# Substitutions in a nanobody designed against HypA

The target is the hydrogenase maturation factor HypA from Corynebacterium.

Target sequence: MHELSLLNGVVSKVDEVAQGRSVRAVGLIVGKRSGVLVDALEASWPIAQAGTVCDGASLDIEEVEATVWCPTCDSEQEIDEYFALTCPVCGTPTADLRRGQEFSLAWIDVE

Starting nanobody, numbered sequentially along the chain: QVQLQESGGGLVQPGGSLRLSCAASGTSFRIFDMGWYRQAPGKERELVASILSIFDTKYAESVEGRFTISRDNVKNTLYLQMNSLKPEDTAMYYCRDYYYDSWGQGTQVTVSS

Backbone model:
């Protein structure tokens, strides 16, 4: 499963940083246009964490809205994750996606 | 909320070295992204170095190869080792945490002969 494989990678990175300490919680940032399904991450977490440094740890996911830079409006604009990359105010097509593609480890809590 | 306290700044000759420290207090459990910024008189605050995704380091082009960011996750302390210092490195240096979006009050680095 794609999300399970991603979480196995997260667990490996957490293990490196924790340096033998128990992990209580893991914080992820996930963009709405990342191609990663938050519900699938949450469903896969019990499998990924079992028997690892993250065993018993909670998973905290922050979702990030997609934004584009509109050169016409000279501003950053939120867009729907399902539609073409265009400025919602003026309609200018833009490929400059500034937010929404994230998948990153933001923090961990250790004992 | 986290509190950040910088130290280690001072006056140093060109070619010299300094090590800045940033002690983080207010949380003893959380490991999060942090960075160093600097601001020279009349200039905007600029990124110097950061540790992102807990372990990925990044450097401004102007300091790469001369500065090293590191941290001690047990002491909750962020470091900036500055070698081969130049007059253009003169600035107030600030520690930033990206999770709570907190800044320290800064420590002055002055490079002059």
């Amino acid at each position: 499963m794609h999300e399970l494989s991603l979480l196995n990678g997260v667990v490996s990175k957490v293990d490196e940083v924790a340096q033998g300490r128990s992990v209580r919680a893991v914080g992820l940032i996930v963009g709405k246009r990342s191609g990663v399904l938050v519900d699938a991450l949450e469903a896969s977490w019990p499998i990924a964490q079992a028997g690892t440094v993250c065993d018993g740890a909670s998973l905290d996911i922050e979702e990030v809205e997609a934004t584009v830079w509109c050169p016409t409006c000279d501003s950053e604009q939120e867009i729907d994750e399902y539609f073409a990359l265009t400025c919602p105010v003026c309609g200018t097509p833009t490929a400059d996606l500034r937010r929404g593609q994230e998948f990153s480890l933001a923090w961990i809590d250790v004992e | 909320q986290v509190q950040l306290q910088e130290s280690g700044g001072g006056l140093v000759q060109p070619g010299g070295s300094l090590r800045l420290s940033c002690a983080a207090s207010g949380t003893s459990f959380r490991i999060f992204d942090m960075g160093w910024y600097r601001q020279a008189p009349g200039k905007e605050r600029e990124l110097v170095a950061s540790i992102l995704s807990i372990f990925d380091t990044k450097y401004a082009e102007s300091v790469e190869g001369r500065f090293t960011i590191s941290r001690d996750n047990v002491k909750n302390t962020l470091y900036l080792q500055m070698n081969s210092l130049k007059p253009e490195d003169t600035a107030m240096y600030y520690c930033r945490d990206y999770y709570y979006d907190s800044w320290g009050q800064g420590t002055q680095v002055t490079v002059s002969s």

Every structure and binding outcome here is computed rather than measured.

## Contacts from the three CDRs

Problem: Binder Ile54, in CDR2, rests against target Val17 and Leu105. Is Ile54Trp predicted to be harmful or helpful?

Solution: Harmful, apparently. The mutant cannot be placed reliably on the target, perhaps because the large indole does not fit where isoleucine sits in this arrangement. The starting design remains the running best.

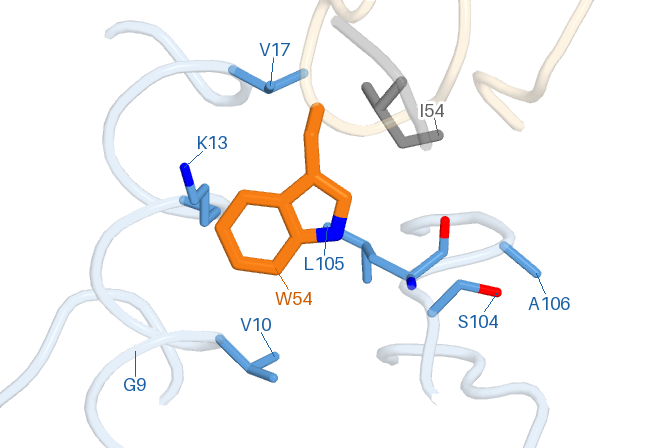
Ile54Trp overlaid on the earlier design's pose, with the old side chain gray, the new one orange and target residues, including Val17 and Leu105, blue. The close-ups each come from a single predicted structure, whose polar contacts are dashed; a bond that most other predictions lack is treated as absent in the text.

Problem: Binder Asp33, in CDR1, only grazes target Leu105 and Ala106. Would Asp33Asn bind better or worse than the running best?

Solution: Better, by prediction, and the substitution is kept. Asn33 makes the same light contact, but binder Ser53 gains a hydrogen bond to the backbone of target Leu105. Removing a negative charge may make it easier to approach this uncharged stretch of strand.

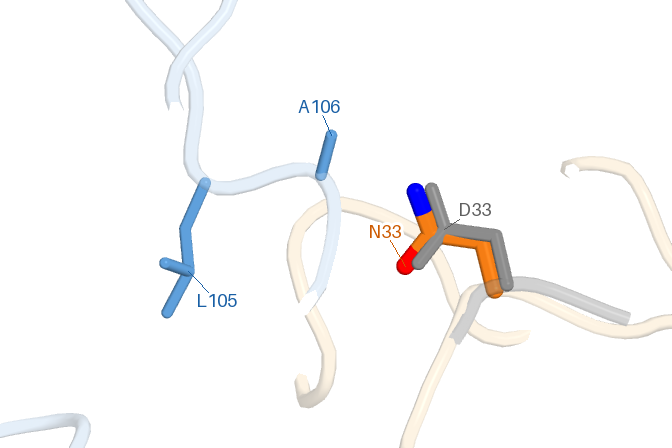
Asp33Asn beside target Leu105 and Ala106.

Problem: Binder Phe55, in CDR2, lies against target Lys13. What would you expect from Phe55Met?

Solution: Expect much weaker binding, with no dependable model of the complex. A flat ring may cover the hydrocarbon part of the lysine better than a flexible methionine does.

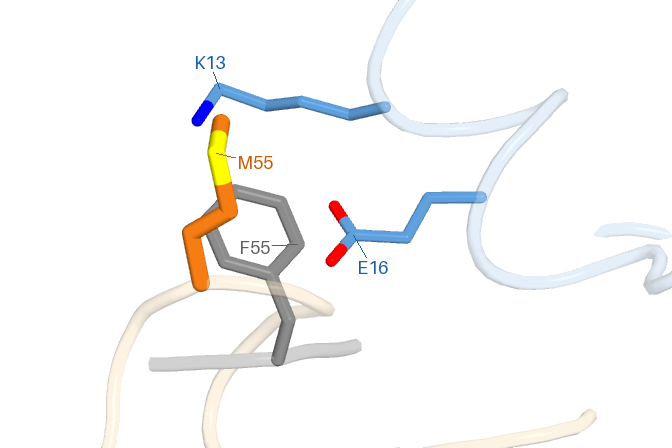
Phe55Met overlaid on the earlier design's pose, near target Lys13 and Glu16.

Problem: Binder Tyr99, in CDR3, leans on target Trp107. Does Tyr99Phe show enhanced predicted affinity over the running best?

Solution: No, greatly diminished, and the binding mode becomes uncertain. Only the hydroxyl is removed, which suggests that it matters, although the ring contact seen at this stage does not explain why.

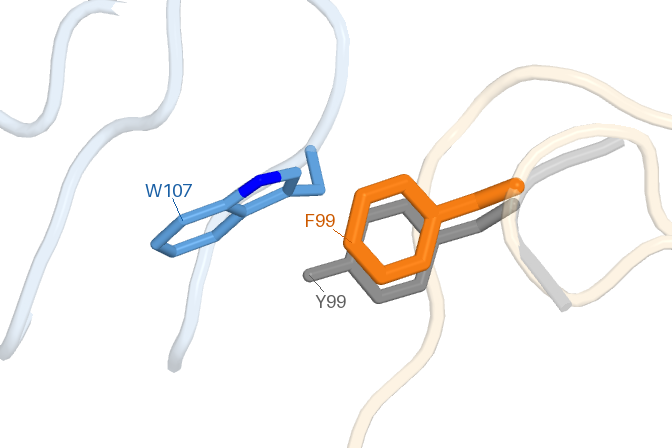
Tyr99Phe overlaid on the earlier design's pose, next to target Trp107.

## The CDR1 loop

Problem: Binder Ser28 has no consistent contact with the target. Is Ser28Lys predicted to be harmful or helpful?

Solution: Very harmful, apparently. No reliable complex emerges, and the contacts offer no explanation. A position can be sensitive even without a steady partner on the target.

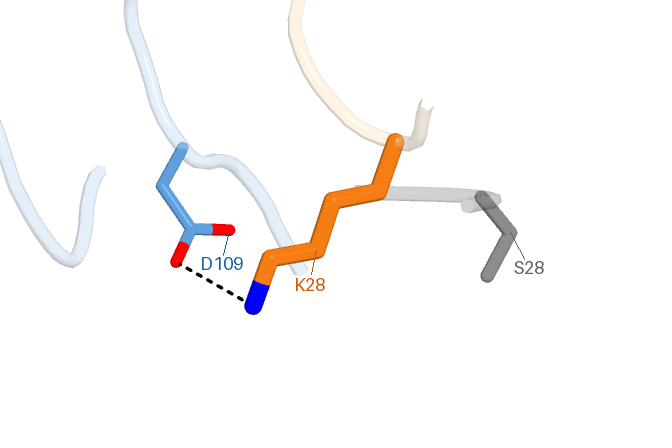
Ser28Lys near target Asp109.

Problem: Binder Phe29 rests on target Asp109 and forms a backbone-to-backbone hydrogen bond with target Val110. Would Phe29Ile bind better or worse than the running best?

Solution: Far worse, by prediction, with no trustworthy placement. Isoleucine can make the same backbone bond, so the likelier cause is the loss of the broad ring or a change in loop shape.

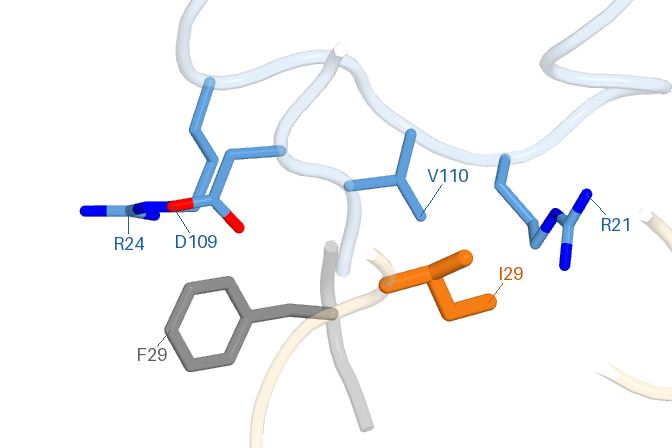
Phe29Ile with target Arg21, Arg24, Asp109 and Val110.

Problem: Binder Asn33 brushes target Leu105 and Ala106. What would you expect from Asn33Trp?

Solution: Expect much weaker binding; the model cannot settle on a complex. Since asparagine outdoes both aspartate and tryptophan, this spot seems to suit a small, neutral, polar side chain.

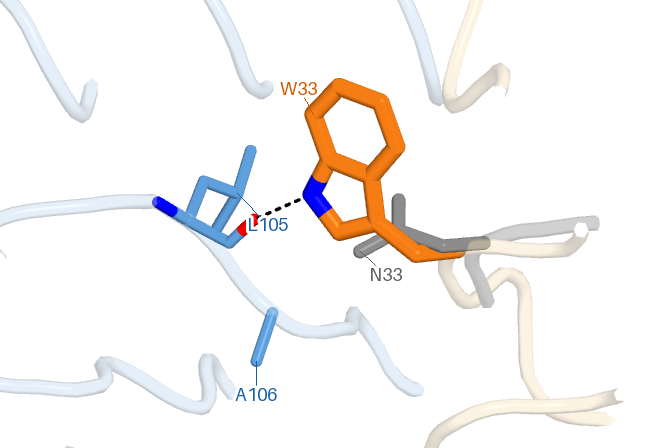
Asn33Trp beside target Leu105 and Ala106.

Problem: Binder Ile31 nestles among target Val17, Ile108 and Val110, and its backbone hydrogen-bonds to that of Ile108. Does Ile31Leu show enhanced predicted affinity?

Solution: No, sharply diminished, and the docking is unreliable. Leucine is just as large and hydrophobic, so shape probably matters. Isoleucine branches next to the backbone, which favors the extended conformation used to pair with a strand.

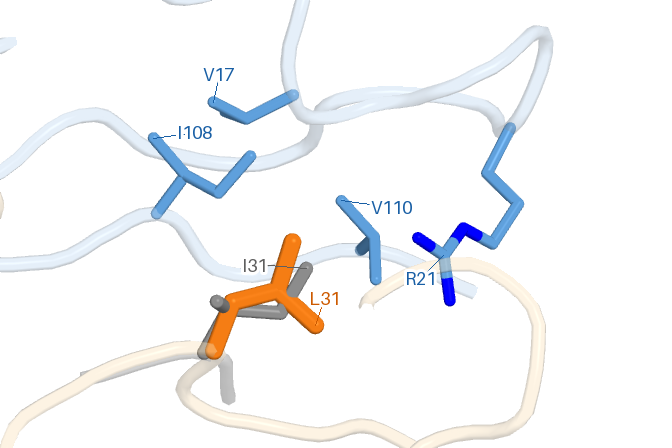
Ile31Leu among target Val17, Arg21, Ile108 and Val110.

Problem: Binder Ile31 still sits against target Val17, Ile108 and Val110. Is Ile31Tyr predicted to be harmful or helpful?

Solution: Very harmful, apparently, again without a dependable complex. Tyrosine is bulkier and, like leucine, lacks the branch beside the backbone, supporting the idea that isoleucine's shape counts.

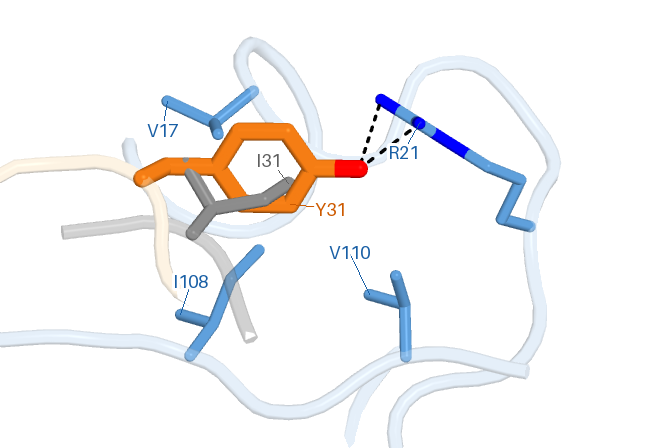
Ile31Tyr among target Val17, Arg21, Ile108 and Val110.

Problem: Binder Phe32 makes only glancing contact with target Ala106 and Trp107. Would Phe32Leu bind better or worse than the running best?

Solution: Better, by prediction, so Leu32 joins Asn33 in the running best. Its own contact stays faint, but target Ile108 now meets the side chain of binder Ile54 instead of Ile31. The smaller residue may let the loops settle differently.

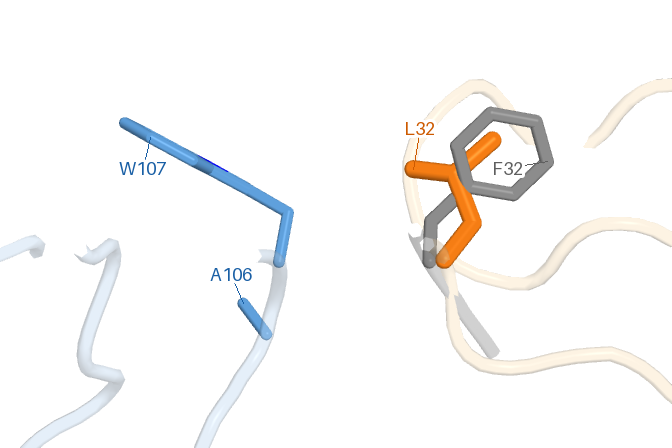
Phe32Leu beside target Ala106 and Trp107.

## Around target Trp107 and Ile108

Problem: Binder Ile54 now touches target Val17, Leu105 and Ile108. What would you expect from Ile54Trp in this background?

Solution: Expect much weaker binding, with no reliable placement. Isoleucine is surrounded by aliphatic neighbors in this arrangement, probably leaving too little room for an indole.

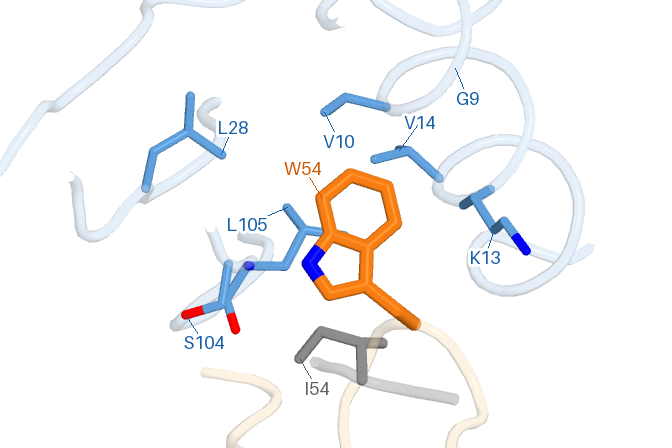
Ile54Trp overlaid on the earlier design's pose, near target Val10, Lys13, Val14 and Leu105.

Problem: Binder Arg30 lies along target Trp107 and Asp109 and forms a salt bridge with Asp109. Does Arg30Ile show enhanced predicted affinity?

Solution: Yes, enhanced, and Ile30 is carried forward. The binder shifts, and Ile30 takes over the original role of Ile31, contacting target Val17, Ile108 and Val110 and pairing with the Ile108 backbone. Binder Ile31 loses its Val17 contact and backbone bond, and Phe29 loses its bond to target Val110.

In exchange, binder Ser28 hydrogen-bonds to target Asp109, Phe29 meets target Trp107, and Leu32 reaches target Val17. CDR1 appears to slide along the strand by one residue, into a fit that outweighs the lost salt bridge.

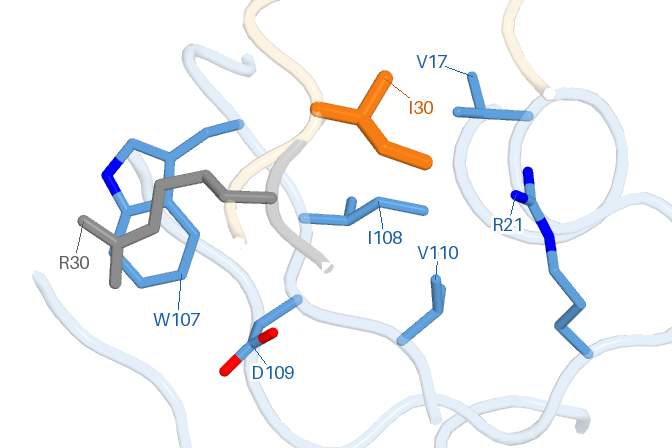
Arg30Ile with target Val17, Trp107, Ile108, Asp109 and Val110.

Problem: Binder Tyr99 now contacts target Ile29, Ala106 and Trp107, and hydrogen-bonds to Trp107. Is Tyr99Arg predicted to be harmful or helpful?

Solution: Very harmful, apparently. Arg99 stays against target Trp107 and forms a salt bridge with target Glu62, while binder Asn33 gains contact with target Ala106. These gains seem unable to replace tyrosine's broader fit and its hydrogen bond.

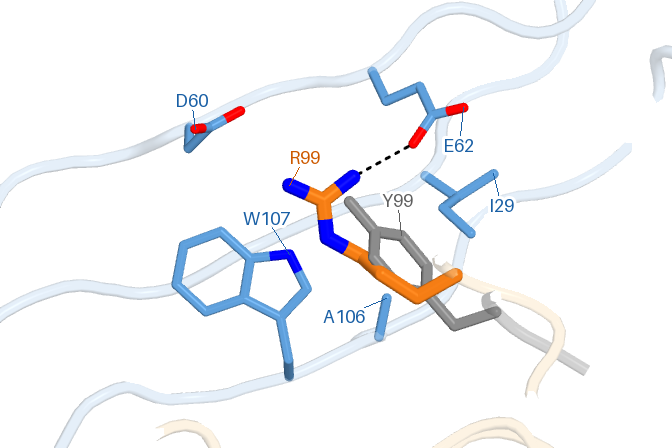
Tyr99Arg with target Ile29, Glu62, Ala106 and Trp107.

Problem: Binder Ile31 now only skims target Ala106 and Trp107. Would Ile31Arg bind better or worse than the running best?

Solution: Far worse, by prediction. Arg31 skims the same residues, so the contacts do not explain the drop. As with leucine and tyrosine, losing isoleucine's branched shape may unsettle the loop.

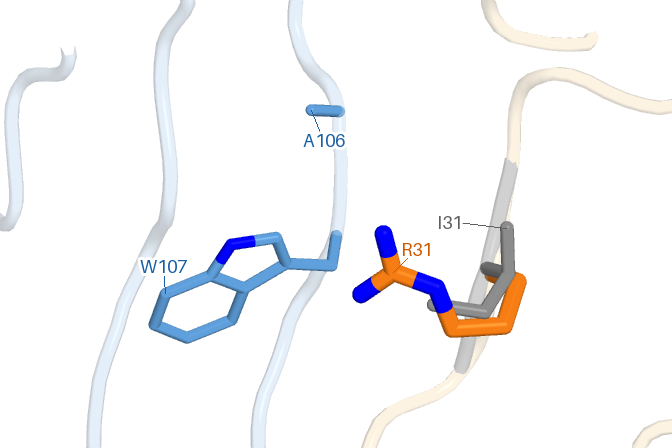
Ile31Arg beside target Ala106 and Trp107.

## The CDR2 loop

Problem: In the shifted arrangement, binder Ile54 rests against target Lys13. What would you expect from Ile54Trp here?

Solution: Expect stronger binding, probably; Trp54 enters the running best. It spans target Gly9 and Val10 in the helix and Phe103, Ser104 and Leu105 in the strand, and hydrogen-bonds to the Phe103 backbone. Binder Asn33 also gains a bond to the backbone of target Leu105.

The substitution that fares badly in the earlier backgrounds now helps, probably because the shift brings position 54 within reach of a roomier site. Glycine, having no side chain, can leave space for a flat ring.

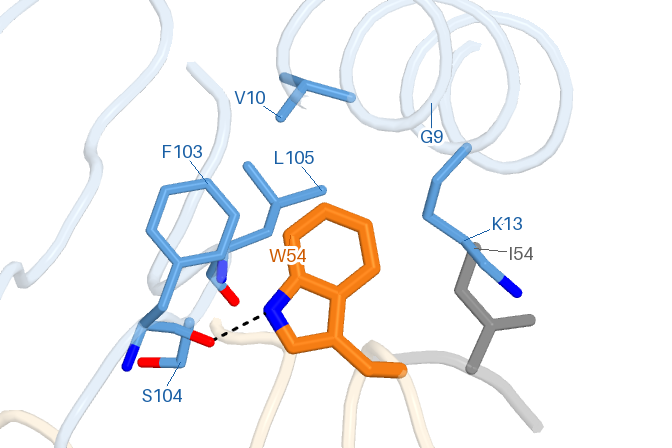
Ile54Trp with the old binder overlaid on the new pose, near target Gly9, Val10, Lys13, Phe103, Ser104 and Leu105.

Problem: Binder Leu52 has no lasting contact with the target. Does Leu52Glu show enhanced predicted affinity?

Solution: No, comparable. Glu52 also finds no steady partner, which may be why its charge is tolerated. The running best keeps leucine.

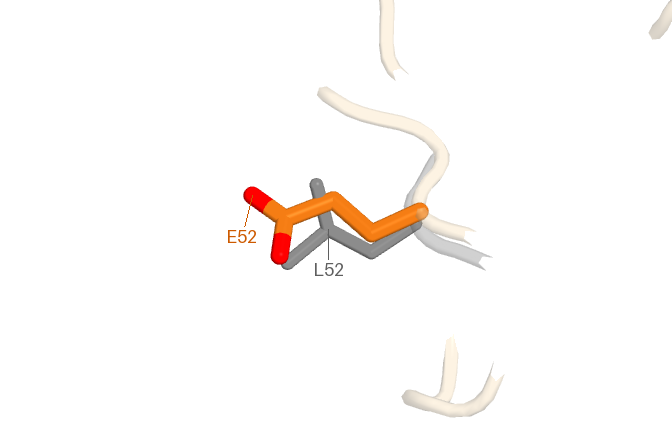
Leu52Glu, with no target residue close enough to be drawn.

## Along the target strand

Problem: Binder Leu32 now fits against target Val17, Leu105, Ala106 and Trp107, pairing its backbone with that of Ala106. Is the reversion Leu32Phe predicted to be harmful or helpful?

Solution: Very harmful, apparently. Phe32 keeps these contacts and adds target Ile108, but its neighbors suffer. Binder Asn33 loses its bond to target Leu105, Ser53 no longer rests on Leu105, and Trp54 parts from target Val10. The larger ring may prop the interface open.

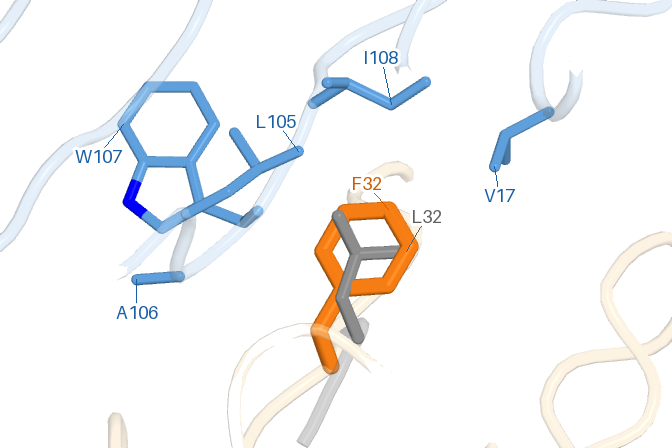
Leu32Phe with target Val17, Leu105, Ala106, Trp107 and Ile108.

Problem: Binder Tyr99 covers target Ile29, Ala106 and Trp107, with hydrogen bonds to Glu62 and Trp107. Would Tyr99Ser bind better or worse than the running best?

Solution: Far worse, by prediction. Ser99 reaches only target Ala106. Binder Tyr100 picks up the target Ile29 contact and the Trp107 bond, and Ser53 meets target Lys13. However, binder Ser28 loses its bond to target Asp109, and Trp54 leaves target Ser104. With phenylalanine and arginine also faring poorly, this position seems to need ring and hydroxyl together.

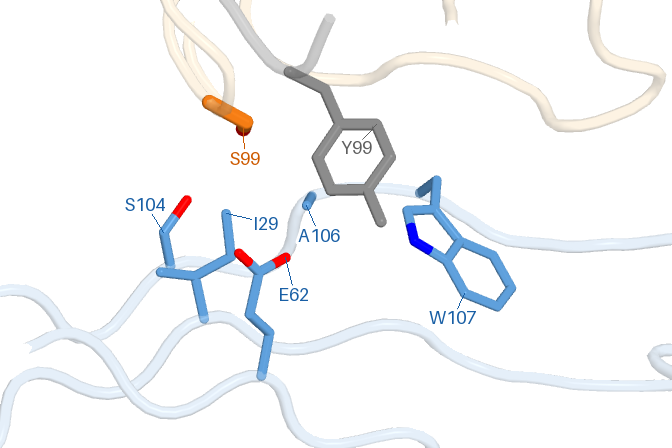
Tyr99Ser with target Ile29, Glu62, Ala106 and Trp107.

Problem: Binder Ile30 sits among target Val17, Ile108 and Val110, bonded to the Ile108 backbone. What would you expect from Ile30Asp?

Solution: Expect much weaker binding. Asp30 keeps its Ile108 contact and backbone bond and forms a salt bridge with target Arg21, but leaves both valines. Binder Ser28 loses its bond to target Asp109, and Trp54 loses its target Phe103 bond and Ser104 contact. As with arginine here, a salt bridge seems worth less than filling the hydrophobic patch.

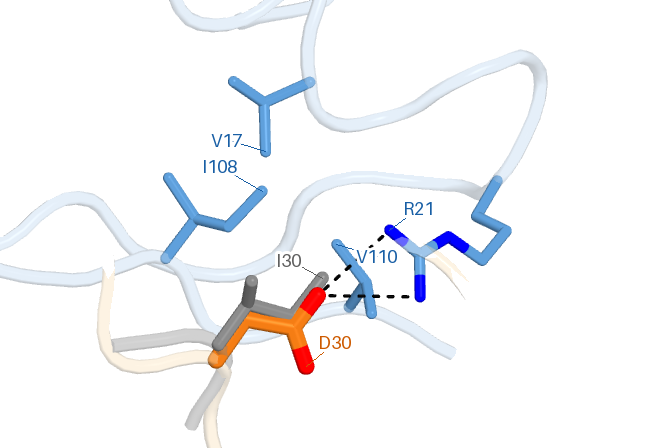
Ile30Asp with target Val17, Arg21, Ile108 and Val110.

## What the target wants from a binder

The best design carries Arg30Ile, Phe32Leu, Asp33Asn and Ile54Trp. It is predicted to bind far better than the start, and its interface is modelled with confidence.

Final sequence: QVQLQESGGGLVQPGGSLRLSCAASGTSFIILNMGWYRQAPGKERELVASILSWFDTKYAESVEGRFTISRDNVKNTLYLQMNSLKPEDTAMYYCRDYYYDSWGQGTQVTVSS

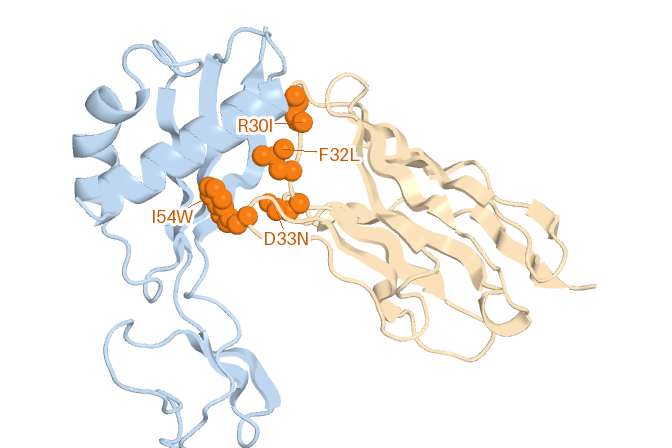
The final complex, with the target pale blue, the binder pale orange and the side chains that differ from the start as orange spheres.

The predictions favor a binder that hydrogen-bonds along the backbone of the target's Phe103 to Ile108 strand while placing hydrophobic side chains between that strand and the helix bearing Val17. Binder Ile30 and Leu32 do both, so branched aliphatic residues suit these positions. Small, neutral, polar residues suit the edges: binder Asn33 and Ser53 bond to the target Leu105 backbone, and Ser28 to target Asp109. Framework Asn73 adds contacts with target Val17 and Arg21.

Aromatic residues are favored at binder positions 29 and 99, both against target Trp107, with tyrosine at 99 also bonding to target Glu62. Tryptophan is favored at 54, but only once Ile30 has shifted the binder. Binder Ile31 and Phe55 are best retained although neither is a main contact in the final model, whereas position 52 tolerates glutamate.

The predictions argue against large rings at binder positions 32 and 33, against lysine at 28, and against trading a close hydrophobic or aromatic fit for a salt bridge at 30 or 99.